An antibody Fv against a bacterial cytidine deaminase

The surface that this antibody covered lay near the amino terminus of a bacterial cytidine deaminase. It took in the start of the chain, one face of the first helix, and two strands joined by a short loop, with hydrophobic side chains set among charged ones. What follows concerns predictions: the structures and the changes in binding were all computed, and none was measured.

The target sequence: MDHDTLIEAARRAREHAYAPYSRFKVGAAVVTHDGRVFEGCNVENGSYGLSNCAERTALFTAIAAGCRPGDFAALAVIGDTPGPIAPCGACRQVMVELGGPALPVVLANLAGARQETTAAQLLPGAFRL

The starting antibody: VH: QVQLKQSDAELVKPGASVKISCKASGYDDDRHLMHWVKQKPEQGLDWIGYILPAIDLTKYNEKFKDKVTLTADKSSSTASMHLNSLTSEDSAVYFCKRLGPDDSYWGQGTTLTVSS VL: DILMTQSHKFMSTSVGDRVSITCKASQDINNLSAWYQQKPGRSPKVLIYSASERVTGVPDRFTGSGSGTDFTLTISNVQSEDLTDYFCQQHDMFIDTFGVGTKLELK

Backbone model:
Amino acid sequence: MDHDTLIEAARRAREHAYAPYSRFKVGAAVVTHDGRVFEGCNVENGSYGLSNCAERTALFTAIAAGCRPGDFAALAVIGDTPGPIAPCGACRQVMVELGGPALPVVLANLAGARQETTAAQLLPGAFRL
Amino acid sequence: QVQLKQSDAELVKPGASVKISCKASGYDDDRHLMHWVKQKPEQGLDWIGYILPAIDLTKYNEKFKDKVTLTADKSSSTASMHLNSLTSEDSAVYFCKRLGPDDSYWGQGTTLTVSS
Amino acid sequence: DILMTQSHKFMSTSVGDRVSITCKASQDINNLSAWYQQKPGRSPKVLIYSASERVTGVPDRFTGSGSGTDFTLTISNVQSEDLTDYFCQQHDMFIDTFGVGTKLELK
């Protein structure tokens, strides 16, 4: 699978991040099996528990638009990090639930480094009911 | 059901430019990739590129990047392909296409004839 | 870049026969293969997606199989309207790669 377009969508979304407290901007993009693309960026809050990661923003936007678990073909995440960005634990849990354990995930930085993985590899032994 | 309607056949002279349009109707939003495909007589299908209208993001097959420019008008749900510096090698049927849940939706095709 | 190769540009058959059209991908594409039918003057129509899934309304005589690099479209009990062109495709949302096509002709 060619991930370049999804990474670029995530990069453009990163430019819209609201991150006044950390100044750390993250972008994400998710694509469905029928070719719909949904973008997200992190949105911080002064009460840090109310902040929302880019990955969750993208996935929640897709669900609000009518997507369902199982519809997602790939997710890209990009940030200004020395190597490919790492999602937080909450985002990894959401990726597994909405995208499934086999969801392809591409982690990138602004300098062209990338890592291809899956939701399951990011969160081994994810909680399941 | 999504329907893709393309503009009418074109007859143009070498060196001119042309615009081929593709209007989506039915269920439509600007988050679907719109692909473009070229078919010359008795030849296979040749992928040109796509546009993601929501963010105006394009990707081109390298062989077409100097020939083709893809644009989209979100307000009219219309994608357009601009071909420049036309030669007889550009004579073909051109299709717009997007993915559906379990197949693809294709426009009816636009025949471009480049002739002196 | 992935290449989709259909080794036979033409295949001859008779009405009522069984014919198989093959396609090879240059690298493993799992089950992400599709088969298209195109009649003269018409846009291509998908018959099979995800290697073996028949699109709603496509007759049961069309069967897709394979995974990885080798894919097959089988037409059982060939009808006269089936004597047309068939293309395999890599079914990727970011790249469309097609085989050159196989024309099915009357023997």
């Amino acid at each position: 699978m060619d991930h370049d377009t999804l990474i670029e969508a995530a990069r453009r979304a990163r430019e819209h991040a609201y991150a006044p407290y950390s100044r750390f901007k993250v972008g994400a993009a998710v694509v469905t099996h029928d070719g719909r693309v949904f973008e997200g960026c992190n949105v911080e809050n002064g009460s840090y528990g109310l902040s929302n990661c880019a990955e969750r923003t993208a996935l929640f936007t897709a669900i609000a638009a009518g997507c369902r678990p199982g519809d997602f073909a790939a997710l890209a995440v990009i940030g200004d990090t020395p190597g490919p960005i790492a999602p937080c634990g909450a985002c990894r849990q959401v990726m597994v639930e909405l995208g499934g354990p086999a969801l392809p995930v591409v982690l990138a930085n602004l300098a062209g480094a990338r890592q291809e993985t899956t939701a399951a590899q990011l969160l081994p032994g994810a909680f399941r009911l | 059901q999504v329907q893709l309607k393309q503009s009418d056949a074109e007859l143009v002279k070498p060196g001119a430019s042309v615009k081929i349009s593709c209007k989506a109707s039915g269920y439509d939003d600007d988050r679907h990739l719109m692909h473009w495909v070229k078919q010359k007589p008795e030849q296979g299908l040749d992928w040109i590129g796509y546009i993601l209208p929501a963010i105006d993001l394009t990707k081109y097959n390298e062989k077409f990047k100097d020939k083709v420019t893809l644009t989209a008008d979100k307000s009219s749900s219309t994608a357009s392909m601009h071909l420049n510096s036309l030669t007889s090698e550009d004579s073909a049927v051109y299709f717009c296409k997007r993915l559906g849940p379990d197949d693809s939706y294709w426009g009816q095709g636009t025949t471009l004839t480049v002739s002196s | 870049d992935i290449l989709m190769t259909q080794s036979h540009k033409f295949m001859s058959t008779s009405v009522g026969d069984r014919v198989s059209i093959t396609c090879k991908a240059s690298q493993d594409i799992n089950n992400l293969s599709a088969w298209y039918q195109q009649k003269p003057g018409r846009s291509p129509k998908v018959l099979i997606y995800s290697a073996s899934e028949r699109v709603t309304g496509v007759p049961d005589r069309f069967t897709g199989s394979g995974s990885g690099t080798d894919f097959t479209l089988t037409i059982s009990n060939v009808q006269s309207e089936d004597l047309t062109d068939y293309f395999c495709q890599q079914h990727d949302m970011f790249i469309d790669t097609f085989g050159v096509g196989t024309k099915l002709e009357l023997k």

Residues are numbered sequentially along each chain, rather than by an antibody convention. At the outset, heavy-chain CDR-H1 ran along target Gly35 to Glu39, CDR-H2 lay over the helix, and CDR-H3 reached target Asp34. Light-chain CDR-L3 covered target Asp2, Thr5, Val31 and Ala73. Each design was made from, and compared with, the best one so far, which I call the parent sequence.

1. We begin with heavy-chain p.Leu99Lys + light-chain p.Met93Pro, which was predicted to bind better. In CDR-H3, lysine rested against target Asp34 as leucine had. A positive charge plausibly suited that acidic neighbour, although no salt bridge appeared. In CDR-L3, proline kept target Val31 and exchanged Ala73 for Met1, and its ring may have steadied the loop. Either could have been responsible, and both entered the parent sequence.

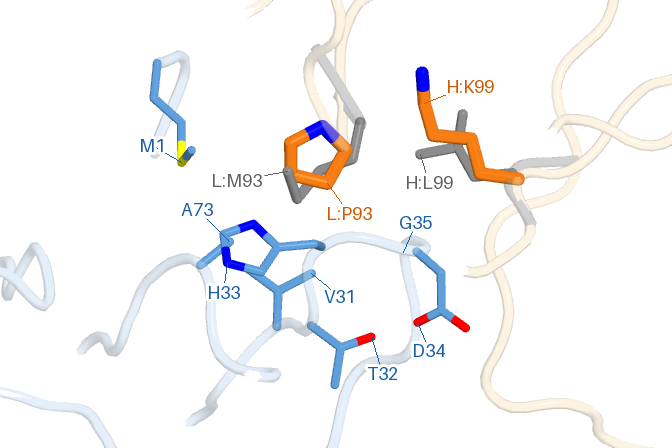
Light-chain p.Met93Pro + heavy-chain p.Leu99Lys near target Met1, Val31 and Asp34, with old side chains gray, new ones orange and target residues blue. In every panel, a dashed line is a polar contact in that particular model; only those that persist from model to model count as bonds in the text.

2. Heavy-chain p.His32Thr + light-chain p.Phe94Tyr + p.Ile95Val was predicted to bind far worse, and could not be placed reliably on the target. In the parent sequence, heavy-chain His32 had leaned on target Arg36, and light-chain Ile95 on target Asp2. Light-chain Phe94 had nestled among target Met1, Thr5, Leu6 and Val31. A hydroxyl may have been unwelcome in that largely nonpolar patch, but the other two side chains also shrank.

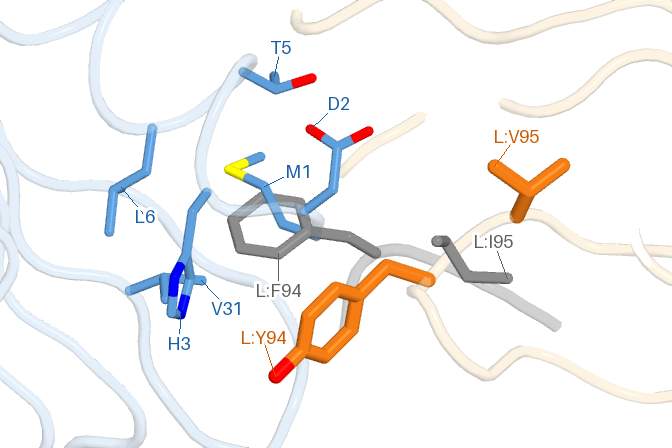
Light-chain p.Phe94Tyr + p.Ile95Val beside target Met1, Asp2, Thr5, Leu6 and Val31.

3. With heavy-chain p.Lys59Arg + light-chain p.Phe94Gly, predicted binding was much worse, and the model found no trustworthy arrangement. Lys59, in CDR-H2, had formed salt bridges with target Asp2 and Asp4, and arginine retained the charge in a different shape. Glycine removed the whole ring from the nonpolar patch, which I would infer was the greater loss.

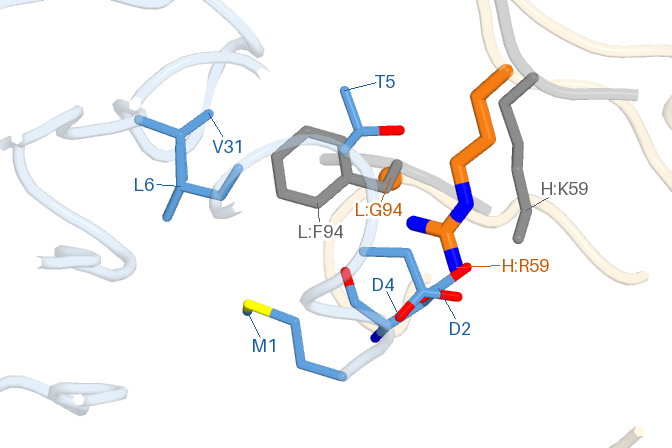
Light-chain p.Phe94Gly + heavy-chain p.Lys59Arg, laid onto the parent sequence's pose, near target Asp2, Asp4, Leu6 and Val31.

4. Heavy-chain p.Leu52Arg + light-chain p.His91Arg + p.Asp92Asn was also predicted to bind far worse. Leu52 had packed against target Val37; arginine kept that contact, hydrogen-bonded to its backbone and paired with target Glu39. However, heavy-chain Arg31 lost its own salt bridge to Glu39, and heavy-chain Leu33 lost its backbone hydrogen bond with target Gly35. The light-chain positions had little contact before or after. The new bonds seem to have come at the expense of the existing ones.

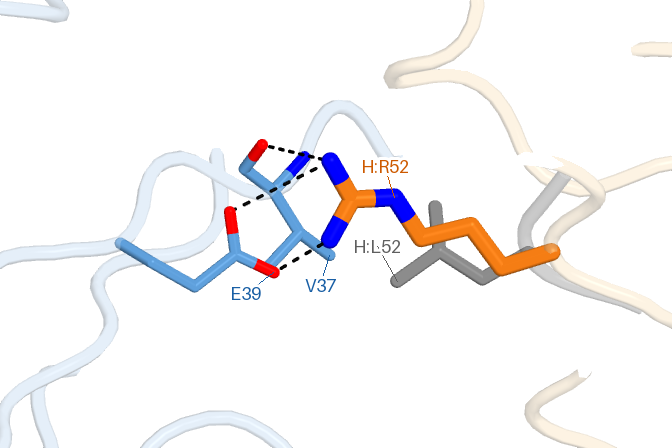
Heavy-chain p.Leu52Arg with target Val37 and Glu39.

5. For heavy-chain p.Tyr27Asp + light-chain p.Phe94Arg, the prediction was far worse binding, with no dependable placement. Tyr27, in CDR-H1, had made no lasting target contact, though it may have supported its loop. Arginine put a charge where phenylalanine had met target Leu6 and Val31, presumably a costly place to bury one.

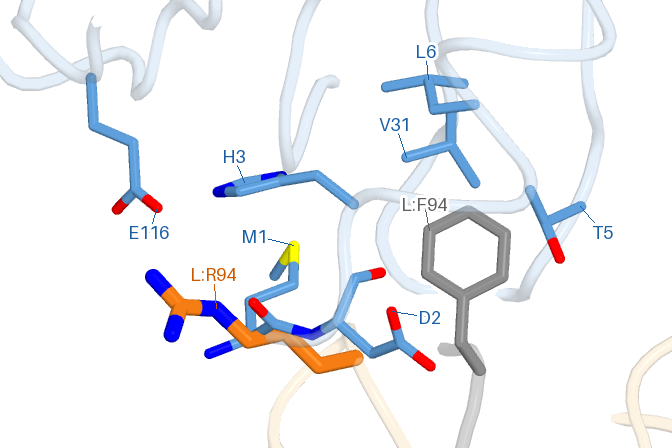
Light-chain p.Phe94Arg, laid onto the parent sequence's pose, near target Met1, Thr5, Leu6 and Val31.

6. Heavy-chain p.Leu33Phe + p.Gly100Leu + p.Pro101Ile was predicted to bind much worse, and its position on the target was uncertain. Leu33 had sat against target Gly35, backbone bonded to backbone, and a rigid ring may have crowded that close approach. Gly100 and Pro101 had only grazed target Asp34, but replacing both could have reshaped CDR-H3.

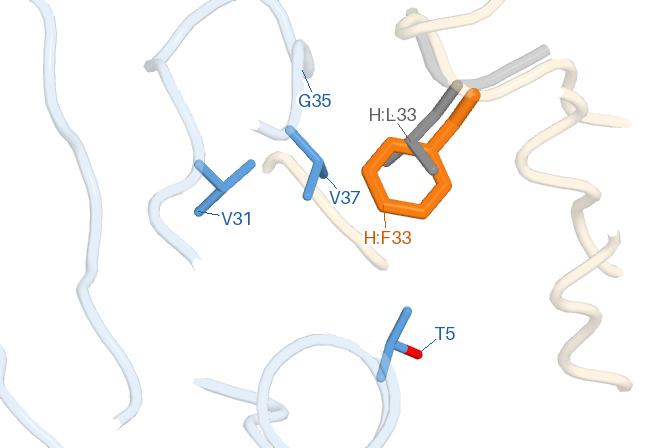
Heavy-chain p.Leu33Phe near target Thr5, Val31, Gly35 and Val37.

7. Heavy-chain p.Ala54Lys + p.Pro101Lys was predicted to bind better. Ala54, in CDR-H2, had made no consistent contact, and Pro101 very little. Now Lys54 formed a salt bridge with target Glu39, and Lys101 with target Asp71. Long, positive side chains apparently reached acids at the rim without disturbing the centre. Both were carried forward.

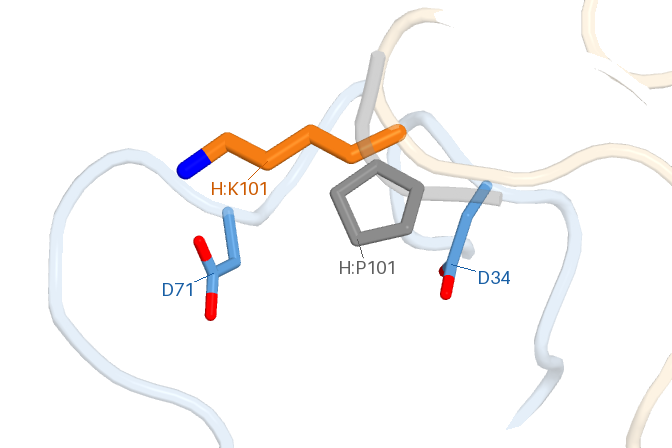
Heavy-chain p.Pro101Lys with target Asp34 and Asp71.

8. Next came heavy-chain p.Ile55Glu + light-chain p.His91Asp, with better predicted binding. Ile55 had touched target Ala9 and hydrogen-bonded through its backbone to target Arg12. Glutamate kept that bond and added a salt bridge to Arg12, despite lying near the like charge of target Glu39. Heavy-chain Leu57 picked up the Ala9 contact, and light-chain Pro93 reached target Ala73. Position 91 had no stable contact either way, so the salt bridge was the likelier explanation. The parent sequence took both substitutions.

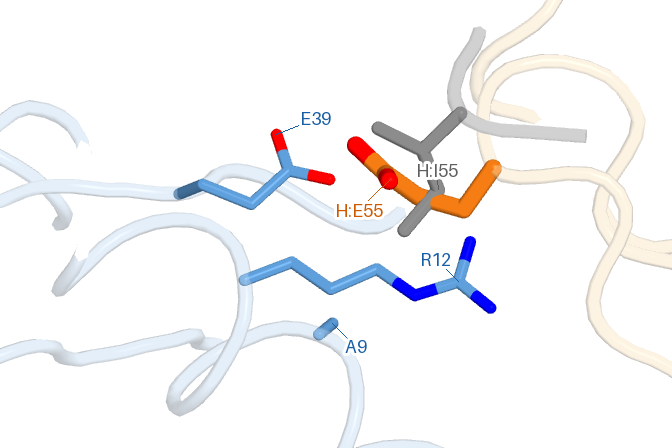
Heavy-chain p.Ile55Glu with target Ala9, Arg12 and Glu39.

9. Heavy-chain p.Leu57Tyr + p.Lys59His was predicted to bind far worse. Leu57 had lain along the target helix over Thr5, Glu8, Ala9 and Arg12, whereas tyrosine reached only the first two. Histidine, shorter than lysine and mostly uncharged, lost the salt bridges to target Asp2 and Asp4. Both packing and charge pairing suffered, and either could have explained the result.

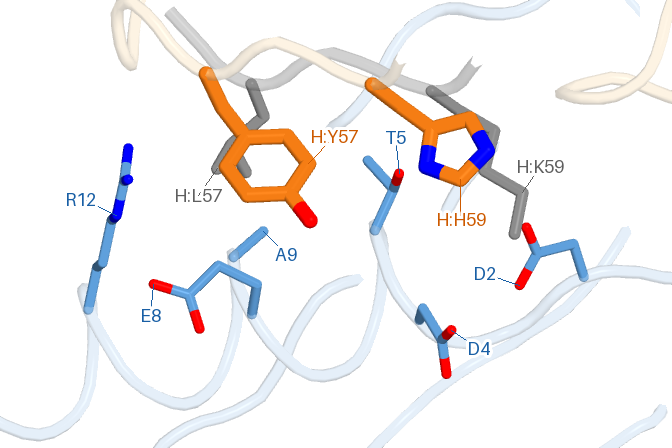
Heavy-chain p.Leu57Tyr + p.Lys59His with target Asp2, Asp4, Thr5, Glu8, Ala9 and Arg12.

10. Worse binding was predicted for heavy-chain p.Glu55Lys + p.Asp103Asn. Lys55 kept the backbone hydrogen bond to target Arg12 but lost the salt bridge. It settled against target Glu39, while heavy-chain Lys54 lost its pairing with that acid. Position 103, in CDR-H3, stayed out of steady contact. This supported the inference that position 55 was best used to complement Arg12.

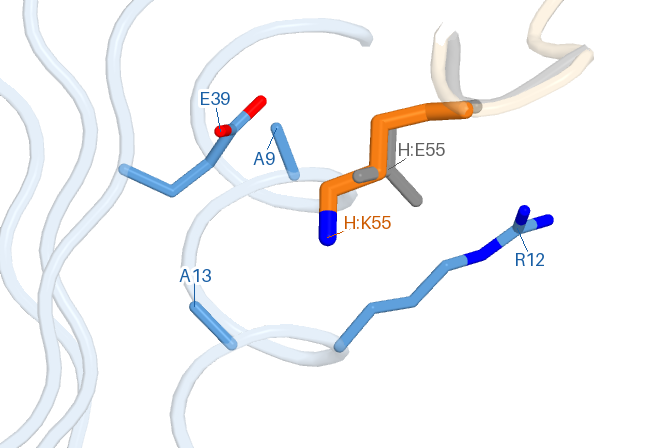
Heavy-chain p.Glu55Lys near target Ala9, Arg12 and Glu39.

11. Heavy-chain p.His32Tyr + light-chain p.Leu32Tyr + p.Val55Leu was predicted to bind about as well as the parent sequence. The heavy-chain tyrosine rested on target Arg36, one ring standing in for another. The light-chain tyrosine, in CDR-L1, just brushed target His33, where leucine had made no steady contact. Position 55, in CDR-L2, remained away from the interface. Little had changed, and none of these was kept.

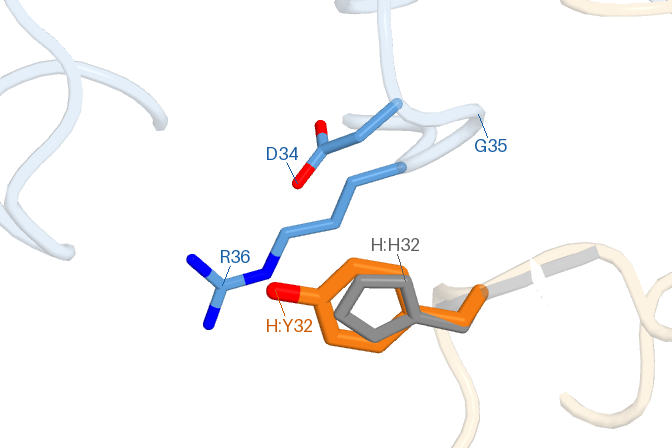
Heavy-chain p.His32Tyr with target Asp34, Gly35 and Arg36.

12. Heavy-chain p.Leu33Thr + light-chain p.Pro93Ser was predicted to bind much worse. Threonine scarcely met target Gly35, and the backbone hydrogen bond disappeared. Serine kept target Val31 but gave up Met1 and Ala73. Farther away, heavy-chain Glu55 lost its salt bridge to target Arg12. Small polar side chains probably filled these sites poorly and let the antibody shift.

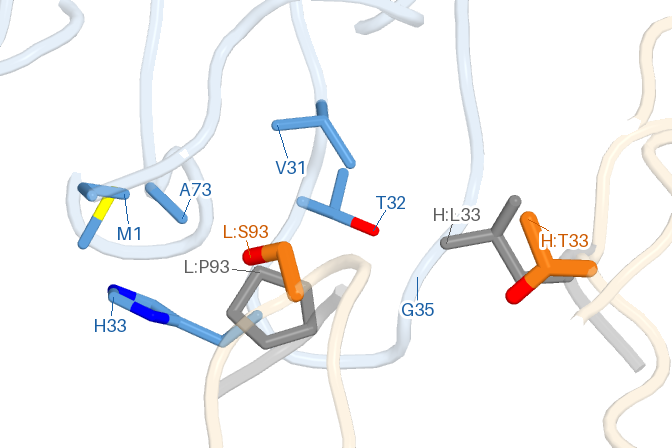
Light-chain p.Pro93Ser + heavy-chain p.Leu33Thr with target Met1, Val31, Gly35 and Ala73.

13. For heavy-chain p.Leu52Glu + p.Lys59Glu, predicted binding was far worse, and no convincing complex emerged. One acid replaced the leucine on hydrophobic target Val37. The other replaced the lysine paired with target Asp2 and Asp4, presumably turning attraction into repulsion.

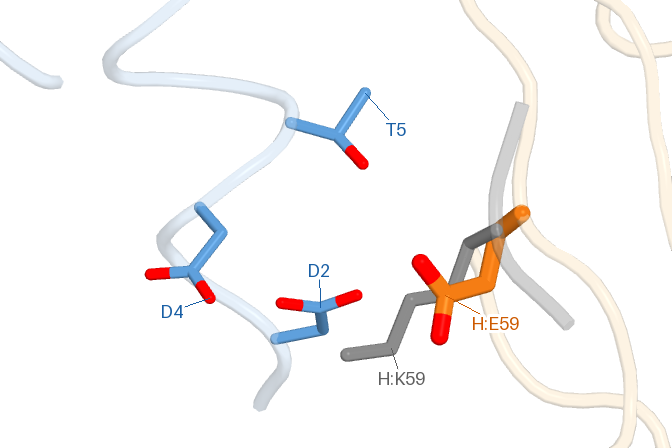
Heavy-chain p.Lys59Glu near target Asp2, Asp4 and Thr5.

14. Heavy-chain p.Arg31Glu + p.Leu57His was predicted to bind far worse, again without a reliable placement. Arg31 had hydrogen-bonded to the backbone of target Val37, packed against Phe38 and paired with Glu39. Glutamate could have preserved the main-chain pairing, but brought an acid toward an acid. Histidine, meanwhile, put a polar ring where leucine had fitted the helix.

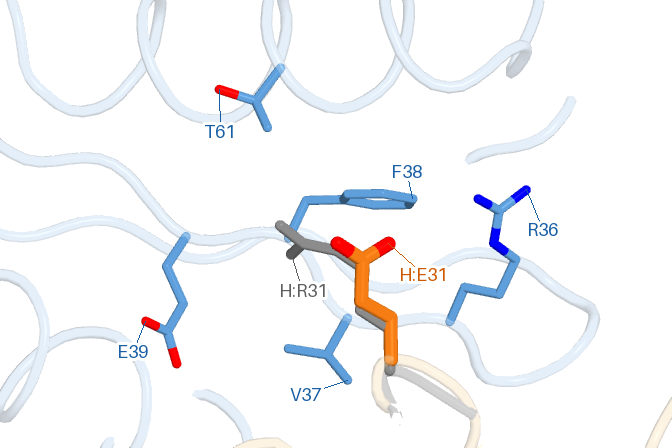
Heavy-chain p.Arg31Glu near target Arg36, Val37, Phe38 and Glu39.

15. Heavy-chain p.Gly100Tyr + light-chain p.Leu32Tyr + p.Asp96Asn was predicted to bind better. Light-chain Tyr32 now packed against target Met1 and His33, which leucine had not. Tyr100, like glycine, only skimmed target Asp34, and position 96, in CDR-L3, had no stable contact before or after. Heavy-chain His32 gained target Gly35, and heavy-chain Lys101 traded its Asp71 salt bridge for a backbone hydrogen bond to target Asp34. Heavy-chain Arg31 gained packing on target Val37 but lost one hydrogen bond there and its Glu39 salt bridge. Since light-chain Tyr32 had also appeared in design 11 without a net gain, any benefit probably depended on its company. All three joined the parent sequence.

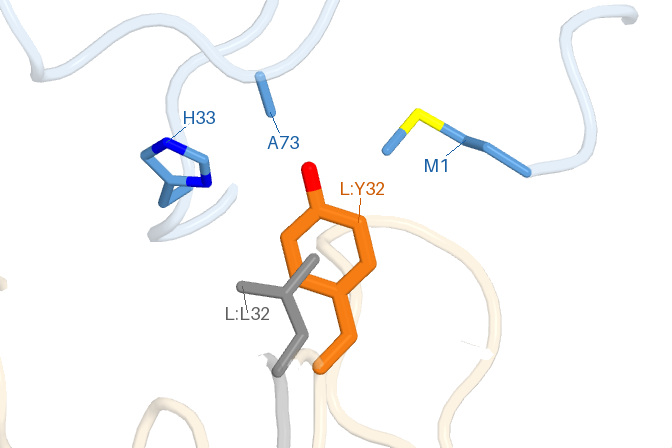
Light-chain p.Leu32Tyr with target Met1, His33 and Ala73.

16. Heavy-chain p.His32Tyr + light-chain p.Phe94Leu was predicted to bind worse. Histidine had bonded to the backbone of target Asp34 and touched Gly35 and Arg36; tyrosine bonded to Asp34 and kept Arg36, but left Gly35. Leucine retained target Met1 and Val31 while losing Thr5 and Leu6, and new polar contacts from CDR-H1 did not compensate. Because the same heavy-chain tyrosine had seemed tolerated in design 11, I would suspect the underfilled nonpolar patch.

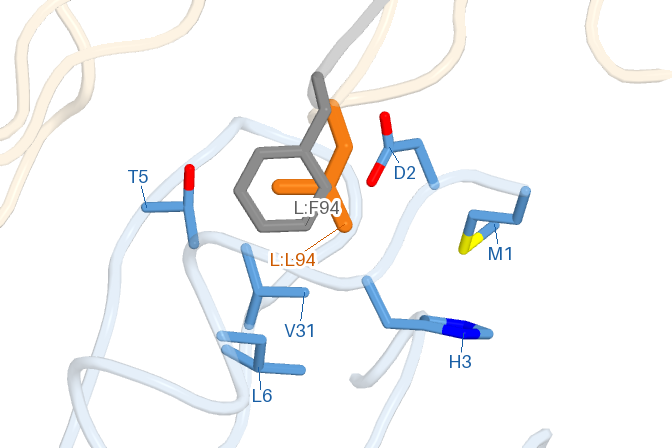
Light-chain p.Phe94Leu with target Met1, Thr5, Leu6 and Val31.

The best overall was design 15, predicted to bind far better than the starting antibody, with a confidently modelled interface. It carried heavy-chain p.Ala54Lys + p.Ile55Glu + p.Leu99Lys + p.Gly100Tyr + p.Pro101Lys and light-chain p.Leu32Tyr + p.His91Asp + p.Met93Pro + p.Asp96Asn.

Its sequence: VH: QVQLKQSDAELVKPGASVKISCKASGYDDDRHLMHWVKQKPEQGLDWIGYILPKEDLTKYNEKFKDKVTLTADKSSSTASMHLNSLTSEDSAVYFCKRKYKDDSYWGQGTTLTVSS VL: DILMTQSHKFMSTSVGDRVSITCKASQDINNYSAWYQQKPGRSPKVLIYSASERVTGVPDRFTGSGSGTDFTLTISNVQSEDLTDYFCQQDDPFINTFGVGTKLELK

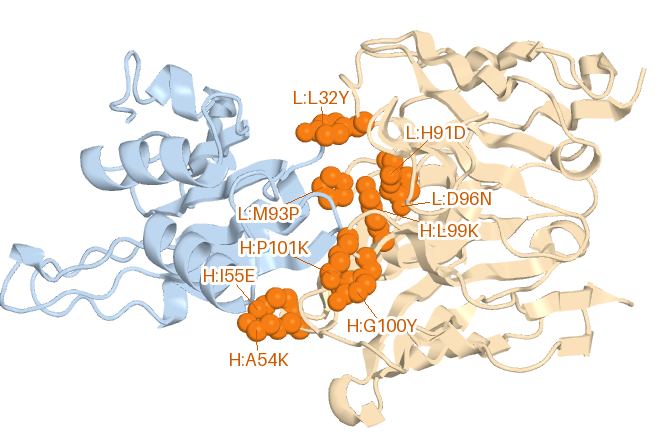
The whole final complex, with the target pale blue, the antibody pale orange and side chains that differ from the start as orange spheres.

So what did this target want? Substitutions always came in groups, so the preferences at single positions are inferences. The predictions favored a closely fitted hydrophobic centre: light-chain Phe94 over target Met1, Thr5, Leu6 and Val31, with Pro93 beside it, and heavy-chain leucines at 33, 52 and 57 against target Gly35, Val37 and the helix. Heavy-chain Arg31 and Leu33 paired their backbones with target Val37 and Gly35, and a ring at heavy-chain 32 covered target Arg36. Heavy-chain Tyr50 hydrogen-bonded to target Thr5 at both start and finish, but was never varied.

Around that centre, the predictions favored complementary charges on the heavy chain: Lys59 for target Asp2 and Asp4, Lys54 for Glu39, Glu55 for Arg12, and lysines at 99 and 101 near Asp34. There was also room for a light-chain tyrosine against target Met1 and His33. They disfavored replacing the central phenylalanine or leucines, facing a target charge with its like, and gaining a salt bridge at the cost of backbone pairing along the target strand.